The target is a (2Fe-2S)-binding protein from Pseudomonadota.

Target sequence: MPIVTFHKNGQTYRDEVAPKSNLVVRAGIKAYPYPHLQYQCGMGKCATCATRVLSGAEHLPPPNWKEKKQLGERLDQGWRLTCQLWIEHDIELQQD

Starting antibody Fv, each chain numbered sequentially: VH: QVQLVQSGAEVKKPGASVKVSCKASGYTFTNYNMHWVRQAPGQGLEWMGYINNHYRTIKYAPRLQDRVTMTRDTSTSTVYMELSSLRSEDTAVYYCAREDFSGYILEDYWGQGTTVTVSS VL: DVVMTQSPLSLPVTLGQPASISCKSSQSLQFLGKYNYLNWFQQRPGQSPRRLIYEASNRASGVPDRFSGSGSGTDFTLKISRVEAEDVGVYYCMQSFVSPYTFGQGTRLEIK

A model of the two together, with the target as the first chain:
Amino acid sequence: MPIVTFHKNGQTYRDEVAPKSNLVVRAGIKAYPYPHLQYQCGMGKCATCATRVLSGAEHLPPPNWKEKKQLGERLDQGWRLTCQLWIEHDIELQQD
Amino acid sequence: QVQLVQSGAEVKKPGASVKVSCKASGYTFTNYNMHWVRQAPGQGLEWMGYINNHYRTIKYAPRLQDRVTMTRDTSTSTVYMELSSLRSEDTAVYYCAREDFSGYILEDYWGQGTTVTVSS
Amino acid sequence: DVVMTQSPLSLPVTLGQPASISCKSSQSLQFLGKYNYLNWFQQRPGQSPRRLIYEASNRASGVPDRFSGSGSGTDFTLKISRVEAEDVGVYYCMQSFVSPYTFGQGTRLEIK
């Protein structure tokens, strides 16, 4: 079971999620990391769900075209769109 | 401990090419971006570009993109910067610099610099 | 290209006194209205540059707490609370928001 560590506004949250979990989908049904994870569209049409991947990036797939459109150079500075990620390994995320 | 060791000084004629190496040690090479920055004598700093060693993406400064090539060799943990069609204004000290991929906690490491002199 | 403008360009300071350097960008450096992609570097005589501050206000590892950064959007400041002899050198701001990344002209700090 992947452990998701989530840093938000100086606080750290940690829980297990099922493999291949989407954290925005989980937040939508009030599961961890609800209510802390900020998001809007959930479909890669905005950057509101953006998080900085502090560890575990090596296990993520290459950015998709939605992430390239919304994040541009932020992708090379550790940012990903959380709504576009299905978590299979331990990961550490930051959103302020 | 982290080290970035660059190749030695080069003297070149206009129109030639130069290839500067930057050998990294003491850290996981693919977890960090590598930037190149140059400084002409008595002048400020100019960013040339970076290579993302994780995604293998490359960004070049537009003024240099037709003449600069950045490459890497993961087996030797070495990044290369090649500048072609050299001009006298390319005379500078060339630095490699590591950047934390995450951008969250930044440990700043720079190579010692490589002087490239372009003169006729 | 984003133009980065520093002031002053020359800064003589008495040992133990504070120093302040201004940096202004020709456009906002903010991502999501809160992440400012502004960096400060120090270059001591004869040495490679070293990053002091990232994201406007965060000290890089090993940087003394007498260095602090502030500002947002287009206006940024580096402060040294008590200048020491080893602080002599040239200070650069740099934006890392959009390519090409660009540096300010540099501020030469000297002990008078």
């Amino acid at each position: 079971m992947p452990i998701v560590t989530f840093h938000k506004n100086g606080q750290t949250y940690r829980d297990e999620v099922a493999p291949k979990s989407n954290l925005v989908v989980r937040a939508g049904i009030k599961a961890y990391p609800y209510p802390h994870l900020q998001y809007q569209c959930g479909m890669g049409k905005c950057a509101t769900c953006a998080t900085r991947v502090l560890s575990g990036a090596e296990h993520l797939p290459p950015p998709n075209w939605k992430e390239k459109k919304q994040l541009g150079e932020r992708l090379d500075q550790g940012w990903r769109l959380t709504c576009q990620l299905w978590i299979e390994h331990d990961i550490e995320l930051q959103q302020d | 401990q982290v080290q970035l060791v660059q190749s030695g000084a080069e003297v070149k004629k206009p129109g030639a090419s130069v290839k500067v190496s930057c050998k990294a040690s003491g850290y996981t090479f693919t977890n960090y971006n590598m930037h190149w920055v140059r400084q002409a004598p008595g002048q400020g700093l100019e960013w040339m570009g970076y290579i993302n060693n994780h995604y293998r993406t490359i960004k070049y400064a537009p003024r240099l993109q037709d003449r600069v090539t950045m490459t890497r060799d993961t087996s030797t943990s070495t990044v290369y910067m090649e500048l072609s069609s050299l001009r006298s204004e390319d005379t500078a000290v060339y630095y490699c610099a590591r950047e934390d991929f995450s951008g969250y906690i930044l440990e700043d490491y720079w190579g010692q610099g490589t002087t490239v002199t372009v003169s006729s | 290209d984003v133009v980065m403008t520093q002031s002053p360009l020359s800064l003589p300071v008495t040992l133990g006194q504070p120093a302040s350097i201004s940096c202004k960008s020709s456009q906002s450096l903010q991502f999501l209205g809160k992440y400012n992609y502004l960096n400060w570097f120090q270059q001591r005589p004869g040495q490679s540059p070293r990053r002091l501050i990232y994201e406007a206000s965060n000290r890089a590892s090993g940087v003394p707490d007498r260095f602090s950064g502030s500002g947002s959007g287009t206006d940024f400041t580096l402060k040294i609370s008590r200048v020491e002899a080893e602080d002599v050198g040239v200070y650069y701001c740099m934006q890392s928001f959009v390519s090409p990344y660009t540096f300010g002209q540099g501020t030469r700090l000297e002990i008078k």

Every structure and every change in binding here comes from prediction, not measurement.

The first mutant combines light-chain F31R and Y35R. F31 rests against target R74 and W79, while Y35 contacts target W79 and D96, hydrogen-bonding to the latter's backbone. The result is a large predicted loss, with no reliable model of the complex. Two arginines probably replace the rings poorly and bring unwelcome charge near target R74.

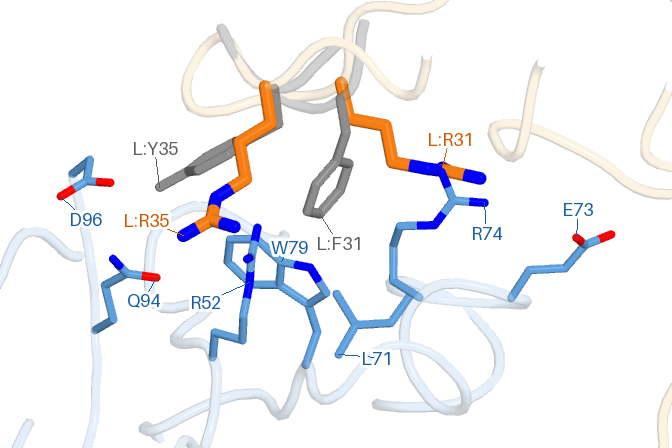
Light-chain F31R and Y35R are overlaid on the earlier pose near target R74, W79 and D96, with old side chains gray, new ones orange and target residues blue. Throughout, dashed lines are the polar contacts of just the one model drawn; the description keeps to bonds found in a majority of the models.

Next come heavy-chain H54R, K59R and F101E. H54 lies against target E58, K59 grazes target E73, and F101 contacts target A57, D76 and G78. This mutant comes out far behind in the prediction, and its placement is uncertain. Glutamate beside target D76 may be repelled, though the three effects cannot be separated.

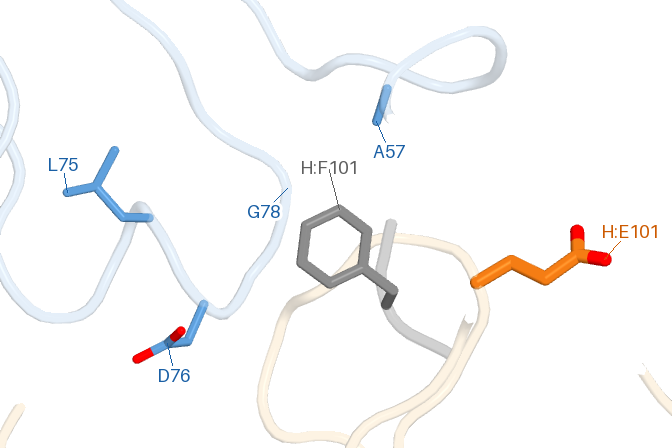
Heavy-chain F101E is overlaid on the earlier pose near target A57, D76 and G78.

Heavy-chain N33L is tried with light-chain L32N and Y101L. N33 hydrogen-bonds to the backbone of target D76, L32 touches target A47, and Y101 hydrogen-bonds to target Q77. The predicted loss is large. No dependable structure emerges, but neither leucine side chain could supply the hydrogen bond it replaces.

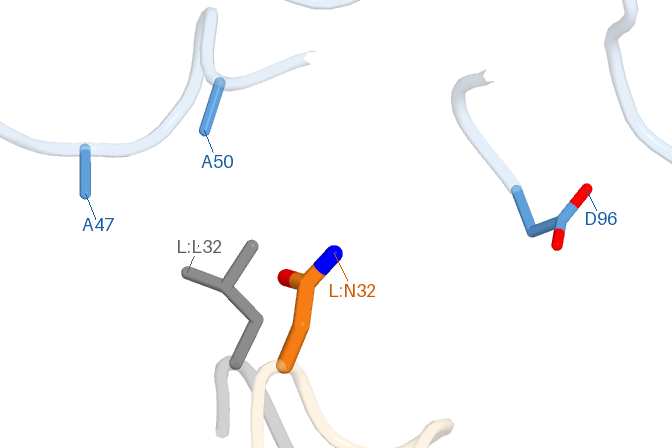
Light-chain L32N is overlaid on the earlier pose near target A47, A50 and D96.

Heavy-chain G103D changes a glycine whose backbone hydrogen-bonds to target R52. It falls far behind in the prediction, leaving no trustworthy complex. Although aspartate might seem to suit an arginine neighbour, the loop probably needs glycine's small size or backbone freedom.

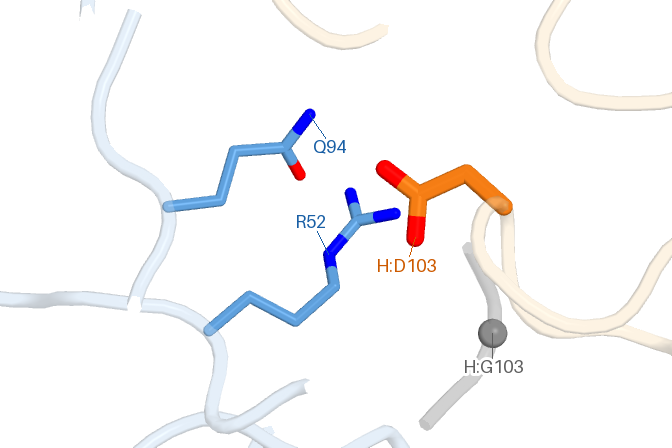
Heavy-chain G103D is overlaid on the earlier pose near target R52 and Q94.

Light-chain F97D replaces a residue that meets target R74 through both its ring and a backbone hydrogen bond. The prediction is about level, so the starting sequence remains the working design. The aspartate forms a salt bridge with R74, which plausibly offsets the contacts given up.

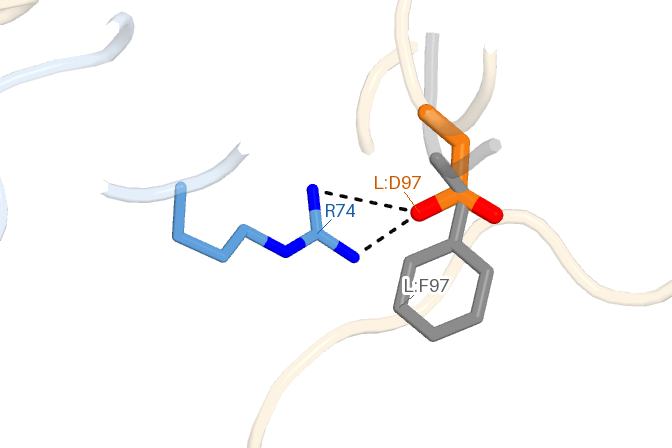
Light-chain F97D is shown beside target R74.

Heavy-chain H54L alters the histidine lying against target E58. It comes out ahead in the prediction and becomes the working design. Leucine contacts both target A57 and E58, suggesting that a nonpolar side chain fits their carbon atoms better. Elsewhere, heavy-chain Y104 reaches target H7, while heavy-chain F101 loses its hold on target G78 and heavy-chain S102 eases away from target L54.

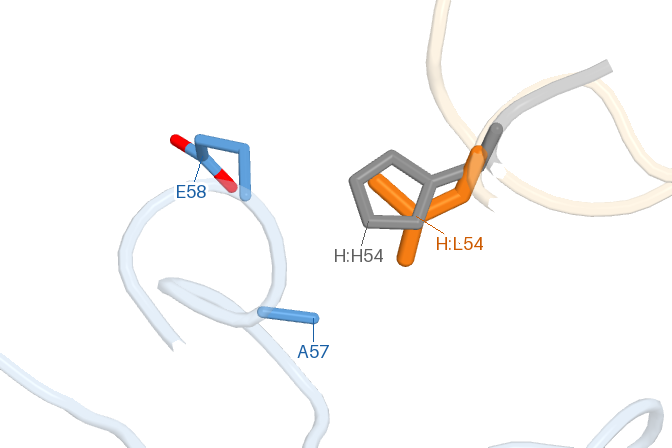
Heavy-chain H54L is shown with target A57 and E58.

Light-chain F97T again removes the ring resting on target R74. A predicted loss follows. Threonine keeps the backbone hydrogen bond but offers neither phenylalanine's packing nor aspartate's salt bridge, so the side chain here apparently needs to engage the arginine itself.

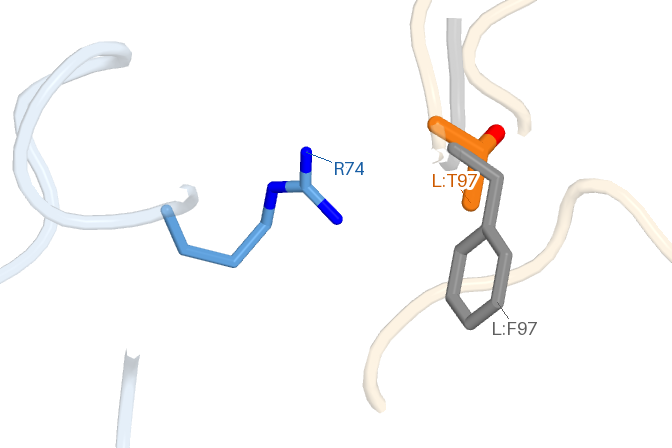
Light-chain F97T is shown beside target R74.

Heavy-chain Y55F is paired with light-chain F31M. Y55 leans on target P63 and hydrogen-bonds to target R80, and F31 covers target R74 and W79. The pair lands far behind in the prediction, without a convincing bound arrangement. Both changes look conservative, yet one removes a bonding hydroxyl and the other a flat ring, and either could matter.

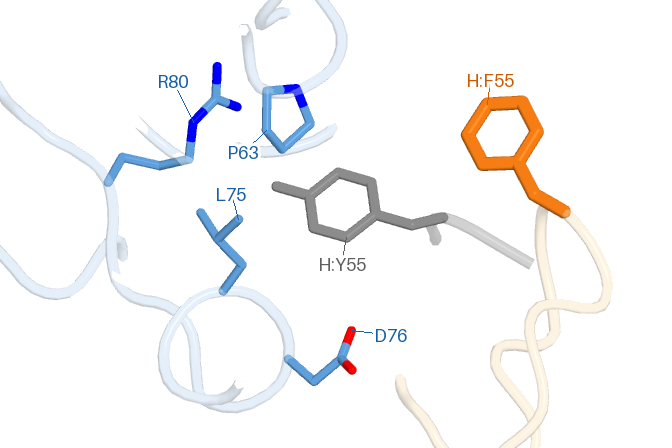
Heavy-chain Y55F is overlaid on the earlier pose near target P63 and R80.

The next mutant carries heavy-chain L54N and Y104R. The leucine contacts target A57 and E58, and the tyrosine contacts target H7 and Q94. A predicted gain makes this the working design. Arginine lies against target H7, hydrogen-bonds to it and forms a salt bridge with target E92, whereas asparagine only brushes its neighbours. Heavy-chain G103 also gains a backbone hydrogen bond to target L54, and heavy-chain F101 meets target Q77. These contacts point toward the arginine, but neither mutation is tested alone.

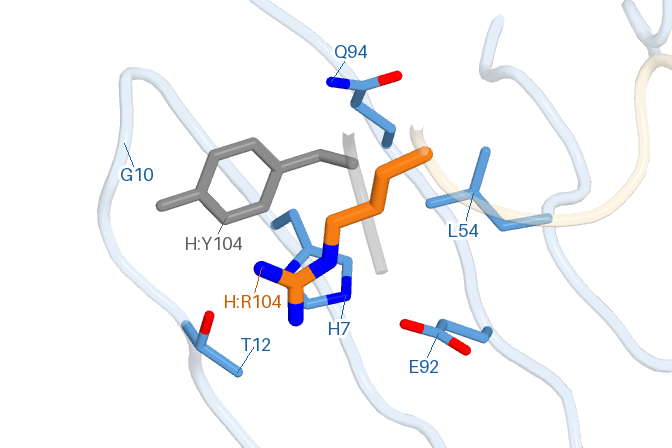
Heavy-chain Y104R is shown with target H7, E92 and Q94.

Heavy-chain S102L enlarges a serine that only skims target L54. This one comes out behind in the prediction. Leucine finds no lasting partner, and the contacts just gained by heavy-chain F101 and G103 disappear, suggesting that the extra bulk shifts the loop.

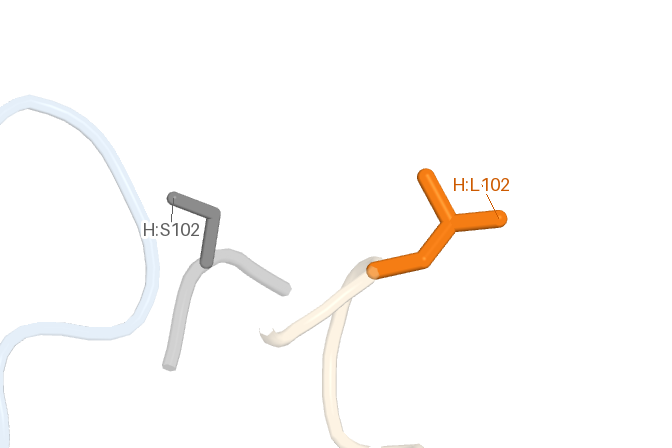
Heavy-chain S102L is shown with the old binder overlaid on the new pose.

Heavy-chain T57H and F101D come with light-chain F97W. T57 hydrogen-bonds to target D76, F101 touches target Q77, and F97 rests on target R74. There is a large predicted loss, and the complex cannot be modelled with confidence. Crowding by the larger rings is one possible cause, and an acid replacing F101 is another.

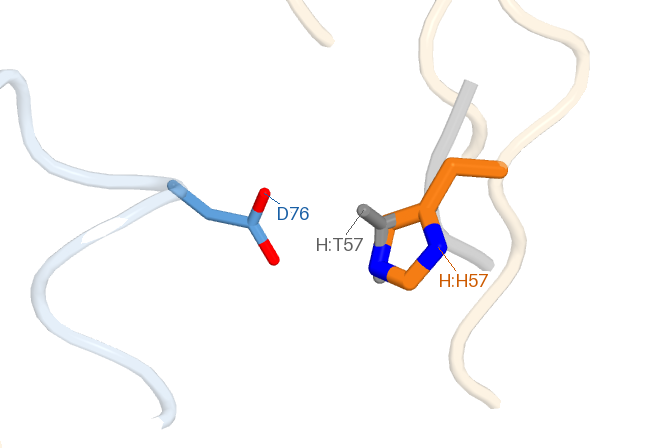
Heavy-chain T57H is overlaid on the earlier pose beside target D76.

Heavy-chain T30S accompanies light-chain Y101D. T30 has no consistent target contact, whereas Y101 hydrogen-bonds to target E73 and Q77. The prediction puts this mutant far behind and gives no reliable pose. Aspartate is the likelier cause, being much shorter than tyrosine and sharing the charge of E73.

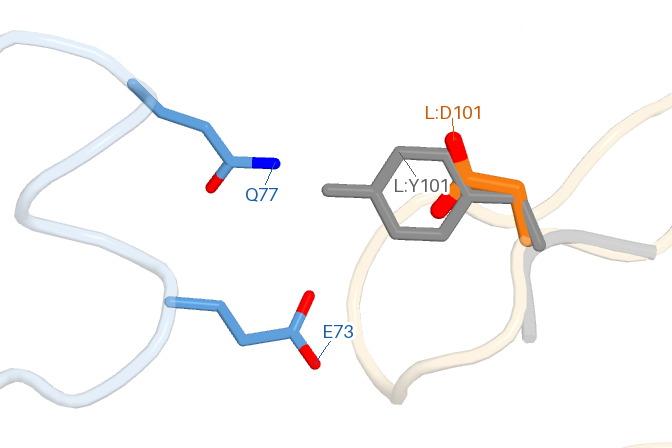
Light-chain Y101D is overlaid on the earlier pose near target E73 and Q77.

Heavy-chain T57E is combined with light-chain Y35L. T57 hydrogen-bonds to target D76, while Y35 lies on target W79 and bonds to the backbone of target D96. The predicted loss is large and the binding geometry uncertain. Glutamate may repel D76, and leucine lacks tyrosine's ring and hydroxyl.

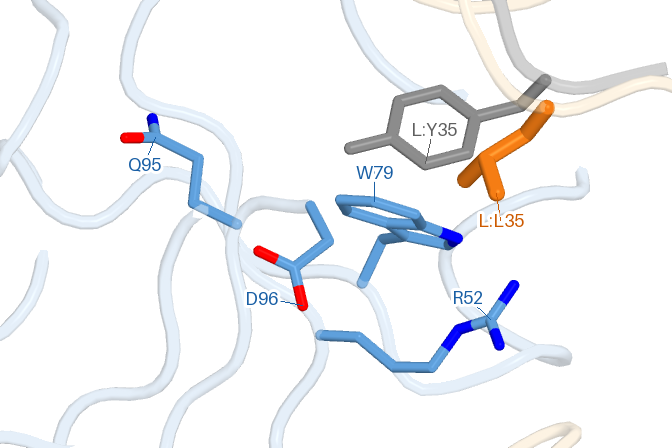
Light-chain Y35L is shown with target R52, W79 and D96.

Heavy-chain N54L and D108M are joined by light-chain Y37N. N54 grazes target A57 and E58, and D108 has no stable target contact. Y37 touches target R74 and Q77 and hydrogen-bonds to target W79. The combination comes out ahead in the prediction and becomes the working design. Leucine again fits against A57 and E58, methionine has no lasting target partner, and N37 gives up most of the tyrosine's contacts. Heavy-chain L106 now meets target R52, and light-chain K34 hydrogen-bonds to target Q38. Restored leucine packing may contribute, but the contacts do not reveal each mutation's share.

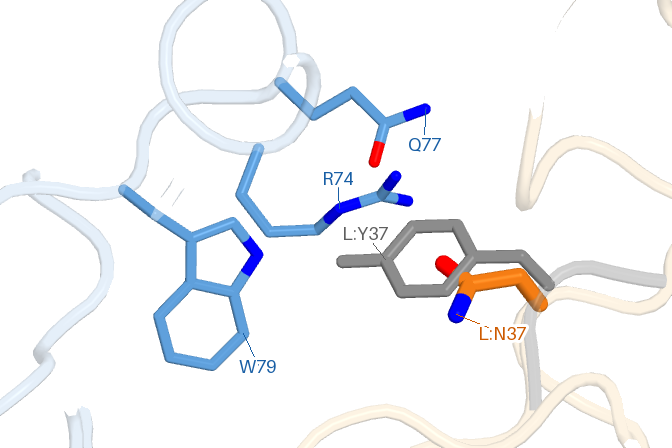
Light-chain Y37N is shown with target R74, Q77 and W79.

Light-chain K34H replaces the lysine that hydrogen-bonds to target Q38 and the backbone of target D96. Predicted binding is essentially unchanged, and the working design keeps lysine. Histidine scarcely reaches D96, so those bonds may contribute little.

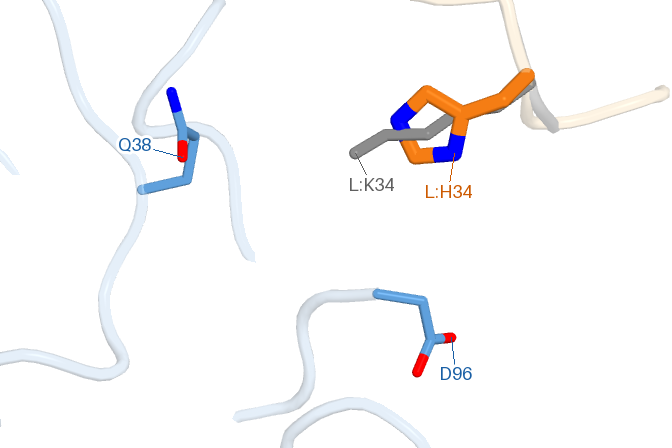
Light-chain K34H is shown with target Q38 and D96.

The best design carries heavy-chain H54L, Y104R and D108M with light-chain Y37N, and it comes out far ahead of the start in the prediction.

Its sequence: VH: QVQLVQSGAEVKKPGASVKVSCKASGYTFTNYNMHWVRQAPGQGLEWMGYINNLYRTIKYAPRLQDRVTMTRDTSTSTVYMELSSLRSEDTAVYYCAREDFSGRILEMYWGQGTTVTVSS VL: DVVMTQSPLSLPVTLGQPASISCKSSQSLQFLGKYNNLNWFQQRPGQSPRRLIYEASNRASGVPDRFSGSGSGTDFTLKISRVEAEDVGVYYCMQSFVSPYTFGQGTRLEIK

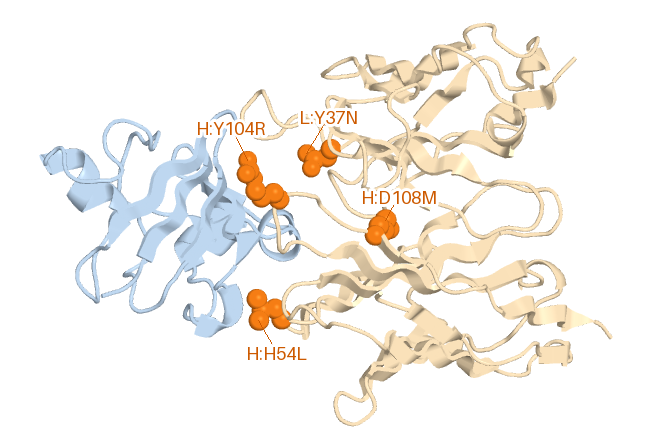
The final complex shows the target in pale blue and the binder in pale orange, with side chains that differ from the start as orange spheres.

Against this target, the predictions favor neutral hydrogen-bonding side chains around target D76 and Q77, supplied by heavy-chain N33, Y50, N52 and T57 and light-chain Y101. They also favor keeping the rings of light-chain F31 and Y35 against target W79, and heavy-chain Y55 beside target P63 and R80. This evidence comes from modelled contacts and combined mutations, so individual contributions remain uncertain.

Single mutations support leucine at heavy-chain 54, glycine at heavy-chain 103, a small residue at heavy-chain 102, and either phenylalanine or aspartate at light-chain 97 to engage target R74. Arginine at heavy-chain 104 appears to suit target H7, although its salt bridge does not persist in the final model. The predictions argue against added bulk at heavy-chain 102 and 103 and, less directly, against acids at heavy-chain 57, heavy-chain 101 or light-chain 101, near the target's own E73 and D76.